A nanobody against an EthD domain-containing protein

The surface we are looking at is a largely helical patch on an EthD domain-containing protein from Massarineae, where glutamates lie among hydrophobic side chains. A nanobody covers it with its three CDR loops and a little framework. Every structure and outcome here is computed rather than measured, so the effects on binding may be mistaken.

The target's sequence: MVQALICLFSKRDDISFREFRDAMENRFVPLLEKLTGPLFPLTYTRRYIAQDGNDRERHRSGPLGLPSLVVGEADSITWDALVESTFEDDLHLQQFMAFINESEAAEELMECETSFSDSSKLRIIVMENNVSVNKTRGLKTWA

The starting nanobody: QVQLQESGGGLVQAGGSLRLSCAASGNTDSLHVLGWYRQAPGKEREFVAAIGRSGSAHYADSVKGRFTISRDNAKNTVYLQMNSLKPEDTAVYYCASVYGMYWGQGTQVTVSS

Predicted structure:
């Protein structure tokens, strides 16, 4: 059965949101790909909460004049990036988790992560398989 | 497979000190980063500190300057020296691999005022 992880990353206070995103995309993700090789997840999707990239503080303003948090308490979200990883099966997930926890990869990944992320707020959440409703022709939906 | 065993928890008065130990056994040559997490009643598990085989250490802001993580690679043991303890440090302390694949059973630390 296909398994998924959600990882919630929080920006360090002393960098901008652009610096956080750039570090994730240009340093952490390539490092993870390089280190894990064939164990890399089937999909590794990053979604960043909308805000001004130059800010160091969370001013959750979305596009078209909407706030990034449309409904809910302003203080309820303390993370800045949601990453979904999907896997072929339980074995793939377990091998990936074991590798990033056990090998020399663990030290390299942690050093990179702590350079842009507050590791005290990291959350790793095991998820059931995603479910989706796909819309008609001419529109693309994402899982 | 790796087993992690914590020890050294107990009751201590605020301002006091306590030293936790985590002994790793099994395929321990593969464990390059180990750390400590804690969980107070009714709260989520939170990161405290981690240390790599190289000795590189990382701390949560709430414990910087008060807690020191160290390791003895020959003994496959990681230590957490906790000084200047506060009642808010009261929690079950878990030894874990850096991304949460392997966990110990936990050891209770209680700081009285």
């Amino acid at each position: 059965m296909v398994q998924a992880l959600i990882c919630l990353f929080s920006k360090r206070d002393d960098i901008s949101f652009r610096e956080f995103r750039d570090a994730m995309e240009n340093r952490f993700v390539p490092l993870l790909e390089k280190l894990t090789g064939p164990l890399f997840p089937l999909t590794y999707t990053r979604r960043y909460i909308a805000q001004d990239g130059n800010d160091r503080e969370r001013h959750r303003s979305g596009p078209l004049g909407l706030p990034s948090l449309v409904v809910g308490e302003a203080d309820s979200i303390t993370w800045d990036a949601l990453v979904e990883s999907t896997f072929e099966d339980d074995l793939h997930l377990q091998q990936f988790m074991a590798f990033i926890n056990e090998s020399e990869a663990a030290e390299e990944l942690m050093e990179c992560e702590t350079s842009f992320s507050d590791s005290s707020k990291l959350r790793i959440i095991v998820m059931e398989n995603n479910v989706s409703v796909n819309k008609t022709r001419g529109l693309k939906t994402w899982a | 497979q790796v087993q992690l065993q914590e020890s050294g928890g107990g009751l201590v008065q605020a301002g006091g000190s306590l030293r936790l130990s985590c002994a790793a056994s099994g395929n321990t040559d593969s464990l390059h980063v180990l750390g400590w997490y804690r969980q107070a009643p009714g709260k989520e598990r939170e990161f405290v500190a981690a240390i790599g085989r190289s000795g590189s250490a990382h701390y949560a802001d709430s414990v910087k300057g008060r807690f020191t993580i160290s390791r003895d690679n020959a003994k496959n043991t990681v230590y957490l020296q906790m000084n200047s303890l506060k009642p808010e440090d009261t929690a079950v302390y878990y030894c874990a691999s850096v991304y949460g694949m392997y966990w110990g059973q936990g050891t209770q630390v209680t700081v009285s005022s």

Numbering runs sequentially along each chain, with no antibody scheme. Each design is made from the best so far, the parent, and compared with it.

We begin with S56K in CDR2, where the binder's serine hydrogen-bonds to the target's Glu111. The variant's engagement with the target likely remains steady, and we keep the parent. Lysine forms a salt bridge with the same glutamate, perhaps just trading one polar contact for another of similar worth.

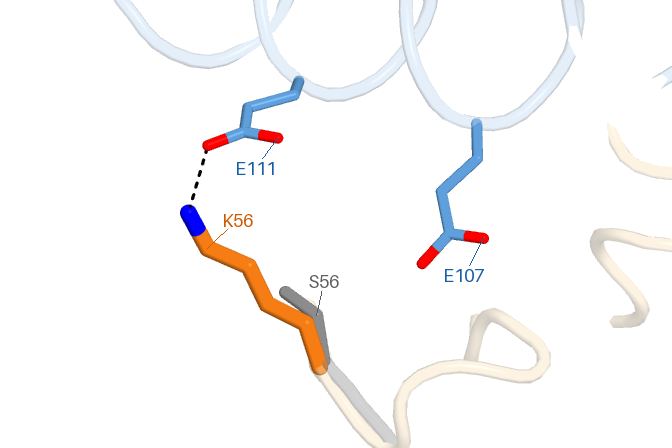
S56K near the target's Glu107 and Glu111, with the old side chain gray, the new one orange and target residues blue. Only one of the repeated predictions is pictured each time, with dashes for its possible hydrogen bonds; the discussion ignores those that don't recur across predictions.

Y102D changes a CDR3 tyrosine that lies against the target's Glu102 and hydrogen-bonds to it. Carrying it, the complex appears less stable than the parent's. Aspartate finds no lasting contact, and the binder's Met101 loses its backbone hydrogen bond to the target's Asn101. A short, acidic side chain is probably a poor partner for glutamate.

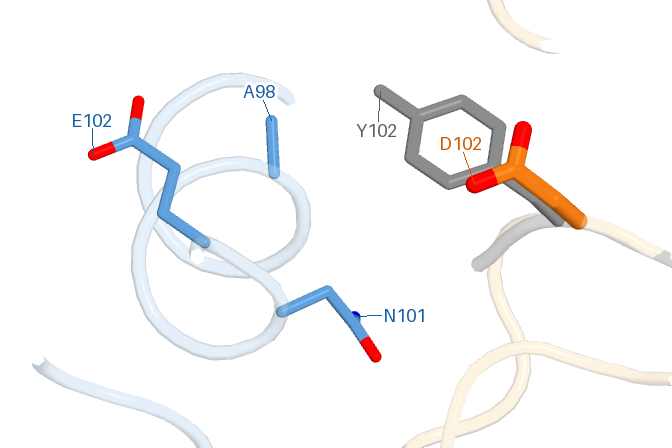
Y102D with the target's Ala98, Asn101 and Glu102.

Next door is M101S. This methionine rests on the target's Met97, Ala98 and Asn101, besides making that backbone bond. Modelled in complex, the variant is seemingly a weaker binder. Serine hydrogen-bonds to Asn101 and the backbone of Met97, but that apparently cannot replace the larger side chain's nonpolar contact.

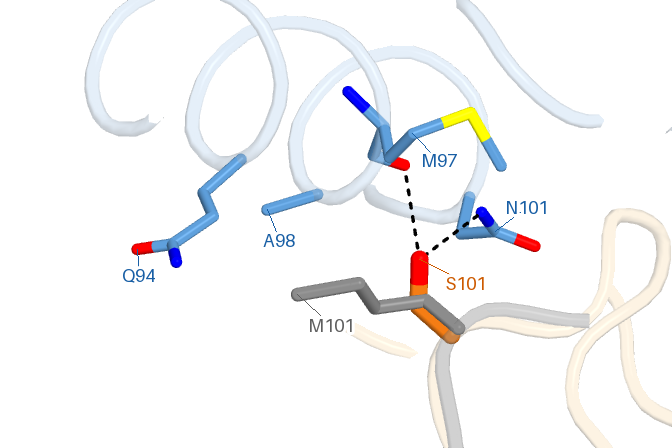
M101S with the target's Gln94, Met97, Ala98 and Asn101.

Now take H58E/Y99M. In CDR2, His58 touches the target's Met110 and Thr114 and hydrogen-bonds to Glu111. In CDR3, Tyr99 nestles among the target's Ile100, Leu109, Leu122 and Ile124, hydrogen-bonding to Glu113 and the Met110 backbone, while its own backbone bonds to Asn101. Engagement likely fades sharply. The variant cannot be placed reliably, so we have no new contacts to read. Acid beside Glu111 could hurt, as could losing the ring, and this pair cannot separate them.

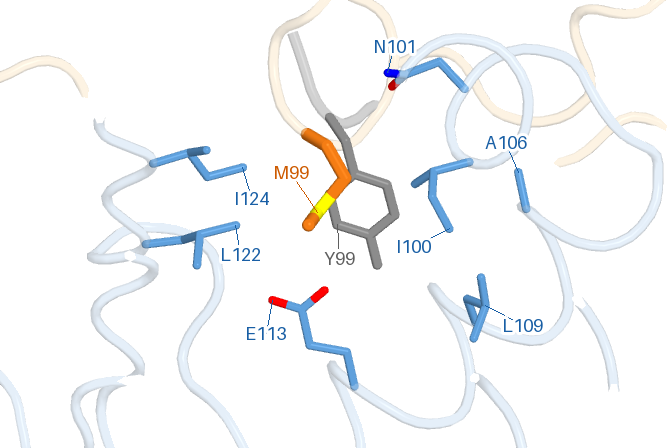
Y99M with the target's Ile100, Asn101, Ala106, Leu109, Glu113, Leu122 and Ile124.

Y99Q changes that same tyrosine alone. Carrying it, the complex appears far less stable, with no dependable binding geometry. Glutamine can hydrogen-bond, but this pocket probably also needs a broad ring against its hydrophobic walls.

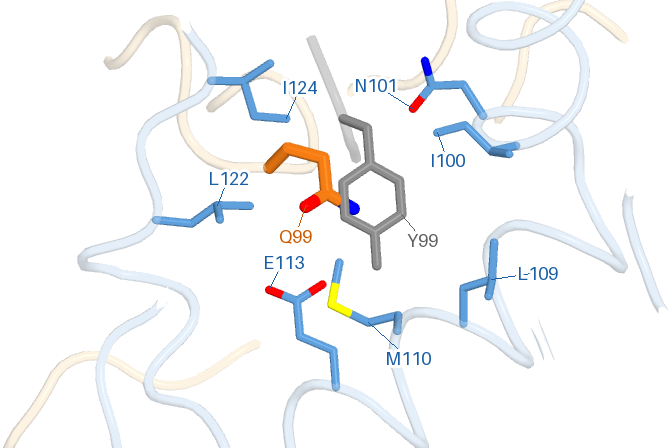
Y99Q with the target's Ile100, Asn101, Leu109, Met110, Glu113, Leu122 and Ile124.

In V33K/G52H, the CDR1 valine sits against the target's Ala106 and Glu107, and the CDR2 glycine just grazes Glu107. The modelled variant is seemingly a much weaker binder, and its position is uncertain. Both replacements are larger and may crowd the helix, though we cannot blame either individually.

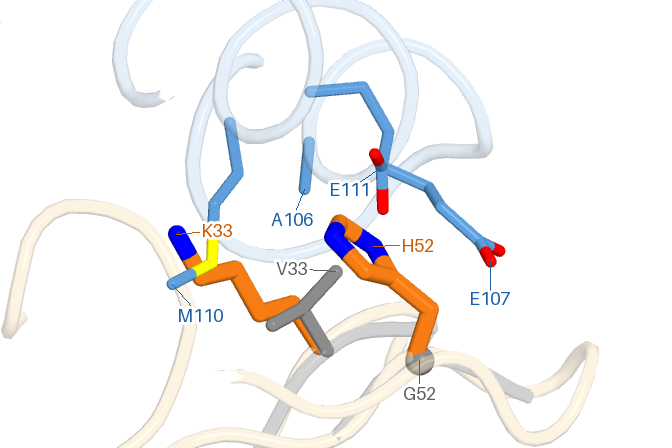
V33K/G52H laid onto the parent's pose, with the target's Ala106, Glu107, Met110 and Glu111.

Y102A takes us back to the tyrosine that meets the target's Glu102. Engagement likely falls steeply, and no trustworthy arrangement emerges. Alanine adds no charge, so losing the tyrosine itself seems costly. The contacts don't explain why it fares worse than aspartate.

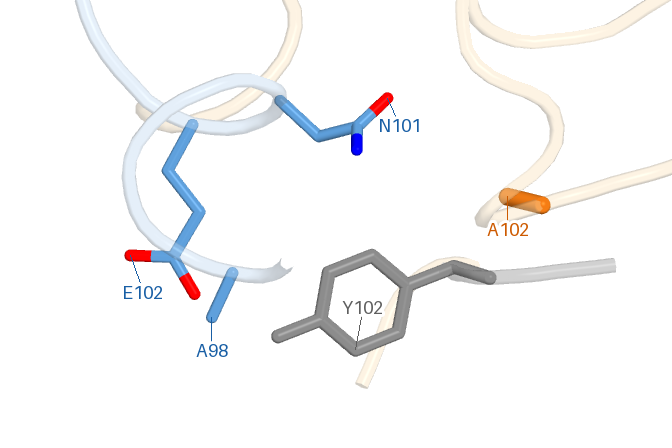
Y102A with the target's Ala98, Asn101 and Glu102.

S30F/Y102L changes that tyrosine along with a CDR1 serine, which also touches the target's Glu102 and shares a backbone hydrogen bond with Ser103. With this pair, the complex appears less stable. Phenylalanine keeps the Glu102 contact without the backbone bond, and leucine makes no sustained contact. Losing the tyrosine could account for this, but the phenylalanine may contribute.

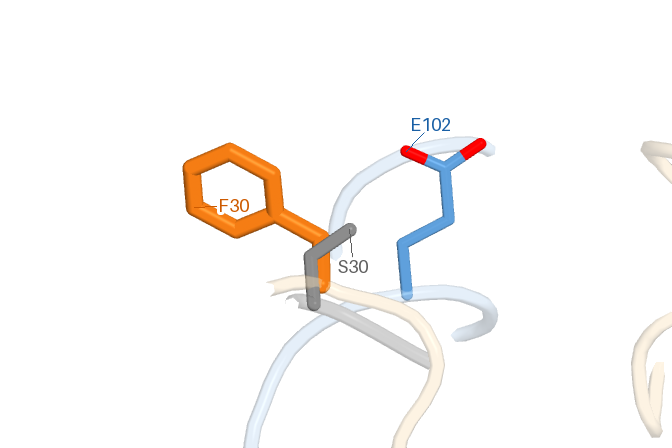
S30F with the target's Glu102.

Consider L31Y/G52A. In CDR1, Leu31 only brushes the target's Asn101 and Glu102, as Gly52 does Glu107. Modelled in complex, this variant is seemingly a stronger binder, and it becomes the parent. Tyr31 still only skims Glu102, while Ala52 now sits against Glu107. A methyl group may fill a gap too tight for histidine, although neither change is tested alone.

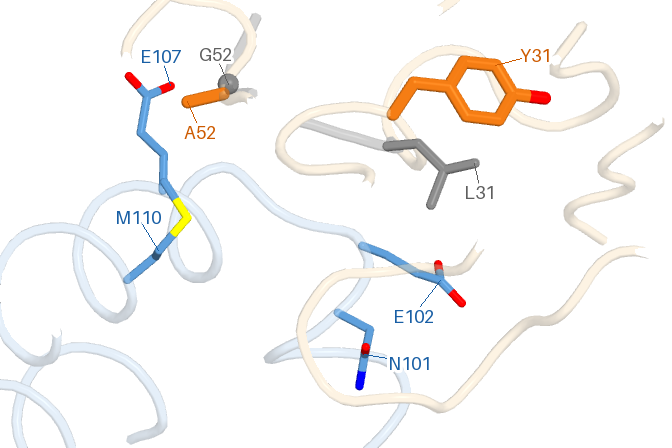
L31Y/G52A with the target's Asn101, Glu102, Glu107 and Met110.

M101W replaces the methionine that, in this parent, lies on the target's Met97 and Asn101. Engagement likely holds steady, so methionine stays. Tryptophan also reaches the target's Leu93, Gln94 and Ala98, but the backbone bond to Asn101 is gone. The wider coverage may simply offset that loss.

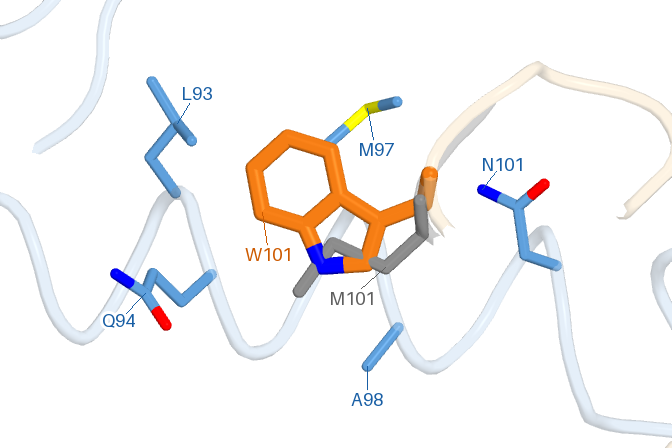
M101W with the target's Leu93, Gln94, Met97, Ala98 and Asn101.

S30R changes the serine resting against the target's Glu102. Carrying it, the complex appears as stable as the parent's, and we leave it behind. Arginine only glances off Glu102 and Ser103, forming no salt bridge. A nearby opposite charge, it seems, is not enough.

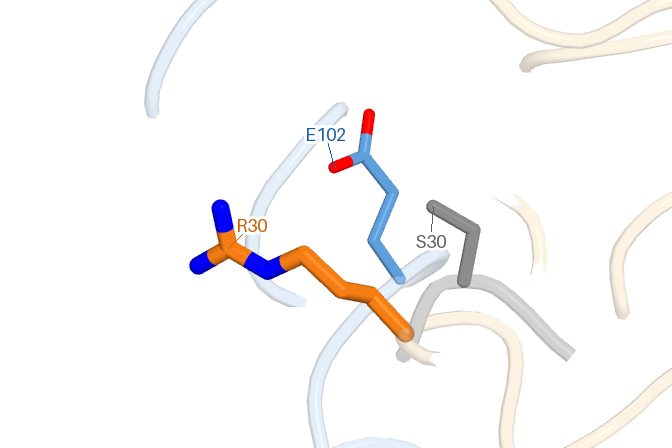
S30R with the target's Glu102.

Y99R/G100S changes the pocket tyrosine and the neighbouring glycine, whose backbone hydrogen-bonds to the target's Asn101. The modelled variant is seemingly a far weaker binder, with no credible placement. Arginine would bring charge among hydrophobic residues, and serine might strain the loop. Their shares are unknown, but the result fits the other Tyr99 replacements.

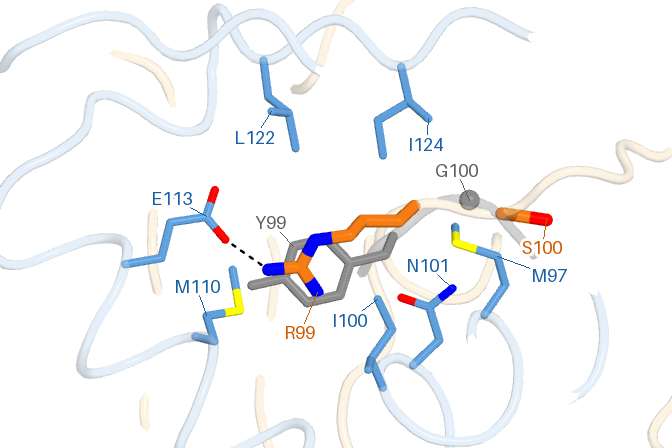
Y99R/G100S with the target's Met97, Ile100, Asn101, Met110, Glu113, Leu122 and Ile124.

S97Y alters a CDR3 serine that tucks against the target's Asn101 and hydrogen-bonds to it. Engagement likely drops a long way, and the model settles on no convincing complex. I would infer that a ring has no room where the small hydroxyl fits.

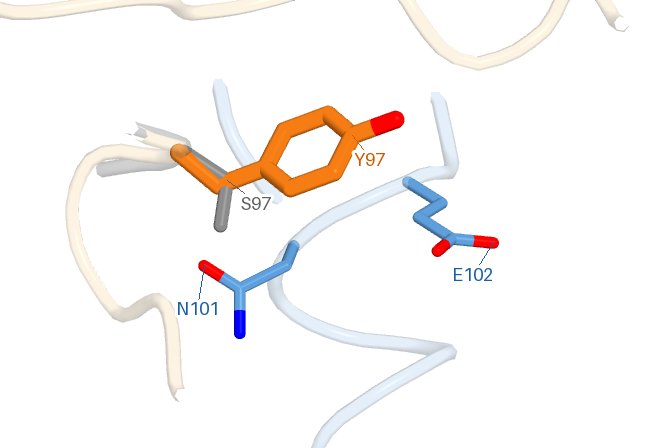
S97Y with the target's Asn101 and Glu102.

A50V changes a CDR2 alanine that hardly reaches the target's Met110. Carrying it, the complex appears more stable, and this becomes the parent. Valine now presses against Met110, and the binder's Met101 regains contact with the target's Ala98. The extra methyl groups plausibly close a hydrophobic gap.

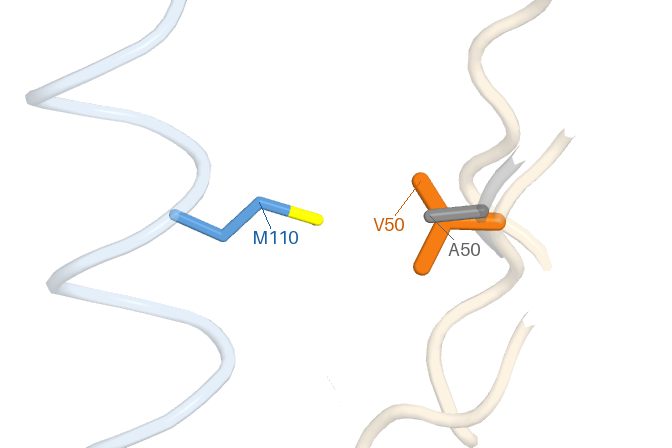
A50V with the target's Met110.

In S56I/Y102N, the serine hydrogen-bonds to the target's Glu111, while the tyrosine lies against Asn101 and Glu102 and bonds to the latter. Modelled in complex, the variant is seemingly a weaker binder, so the parent stands. Each new side chain only grazes its glutamate, although the binder's Tyr31 now leans on Glu102. The lost hydrogen bonds and ring probably explain it, in proportions we cannot tell.

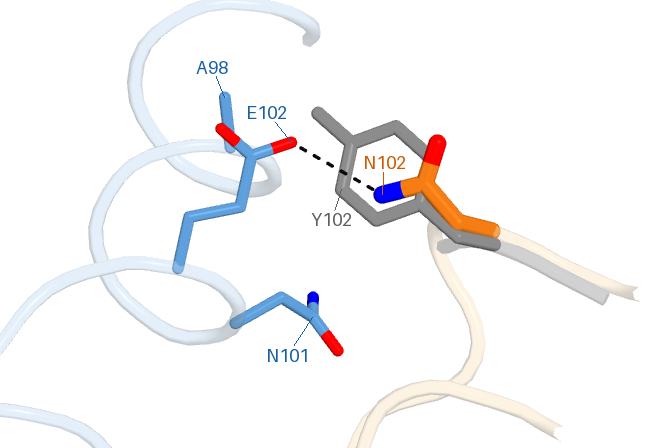
Y102N with the target's Ala98, Asn101 and Glu102.

The best design overall carries L31Y/A50V/G52A. It is predicted to bind far better than the start, with moderate confidence in the modelled interface.

Its sequence: QVQLQESGGGLVQAGGSLRLSCAASGNTDSYHVLGWYRQAPGKEREFVAVIARSGSAHYADSVKGRFTISRDNAKNTVYLQMNSLKPEDTAVYYCASVYGMYWGQGTQVTVSS

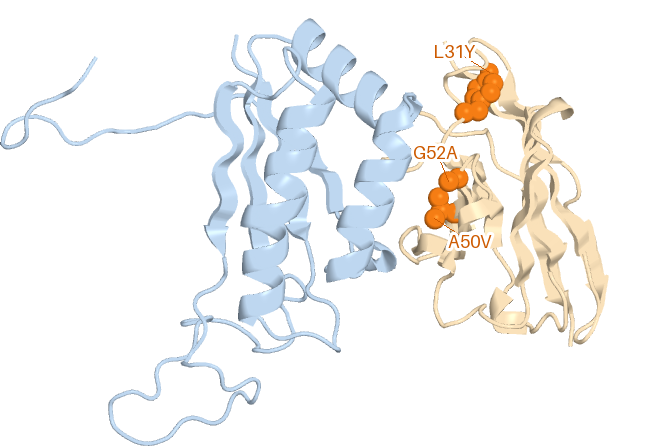
The whole final complex, with the target pale blue, the binder pale orange and the side chains that differ from the start as orange spheres.

So what does this target want? The predictions favor preserving the binder's CDR3: Tyr99 with its ring in the hydrophobic pocket and its hydroxyl near the target's Glu113, and Tyr102 against the target's Glu102. Binder position 101 suits a large hydrophobic side chain, methionine or tryptophan, while small Ser97 and the Gly100 backbone hold the target's Asn101.

In CDR2, they favor modest nonpolar additions: valine at 50 against the target's Met110, and alanine at 52 against Glu107, the latter supported only together with Tyr31. Serine or lysine at 56 can partner the target's Glu111.

They argue against replacing either of those CDR3 tyrosines, shrinking Met101 to serine, putting a ring at 97, or enlarging 33 and 52 together. And although this surface is acidic, added positive charge at binder position 30 or 56 brings no predicted gain.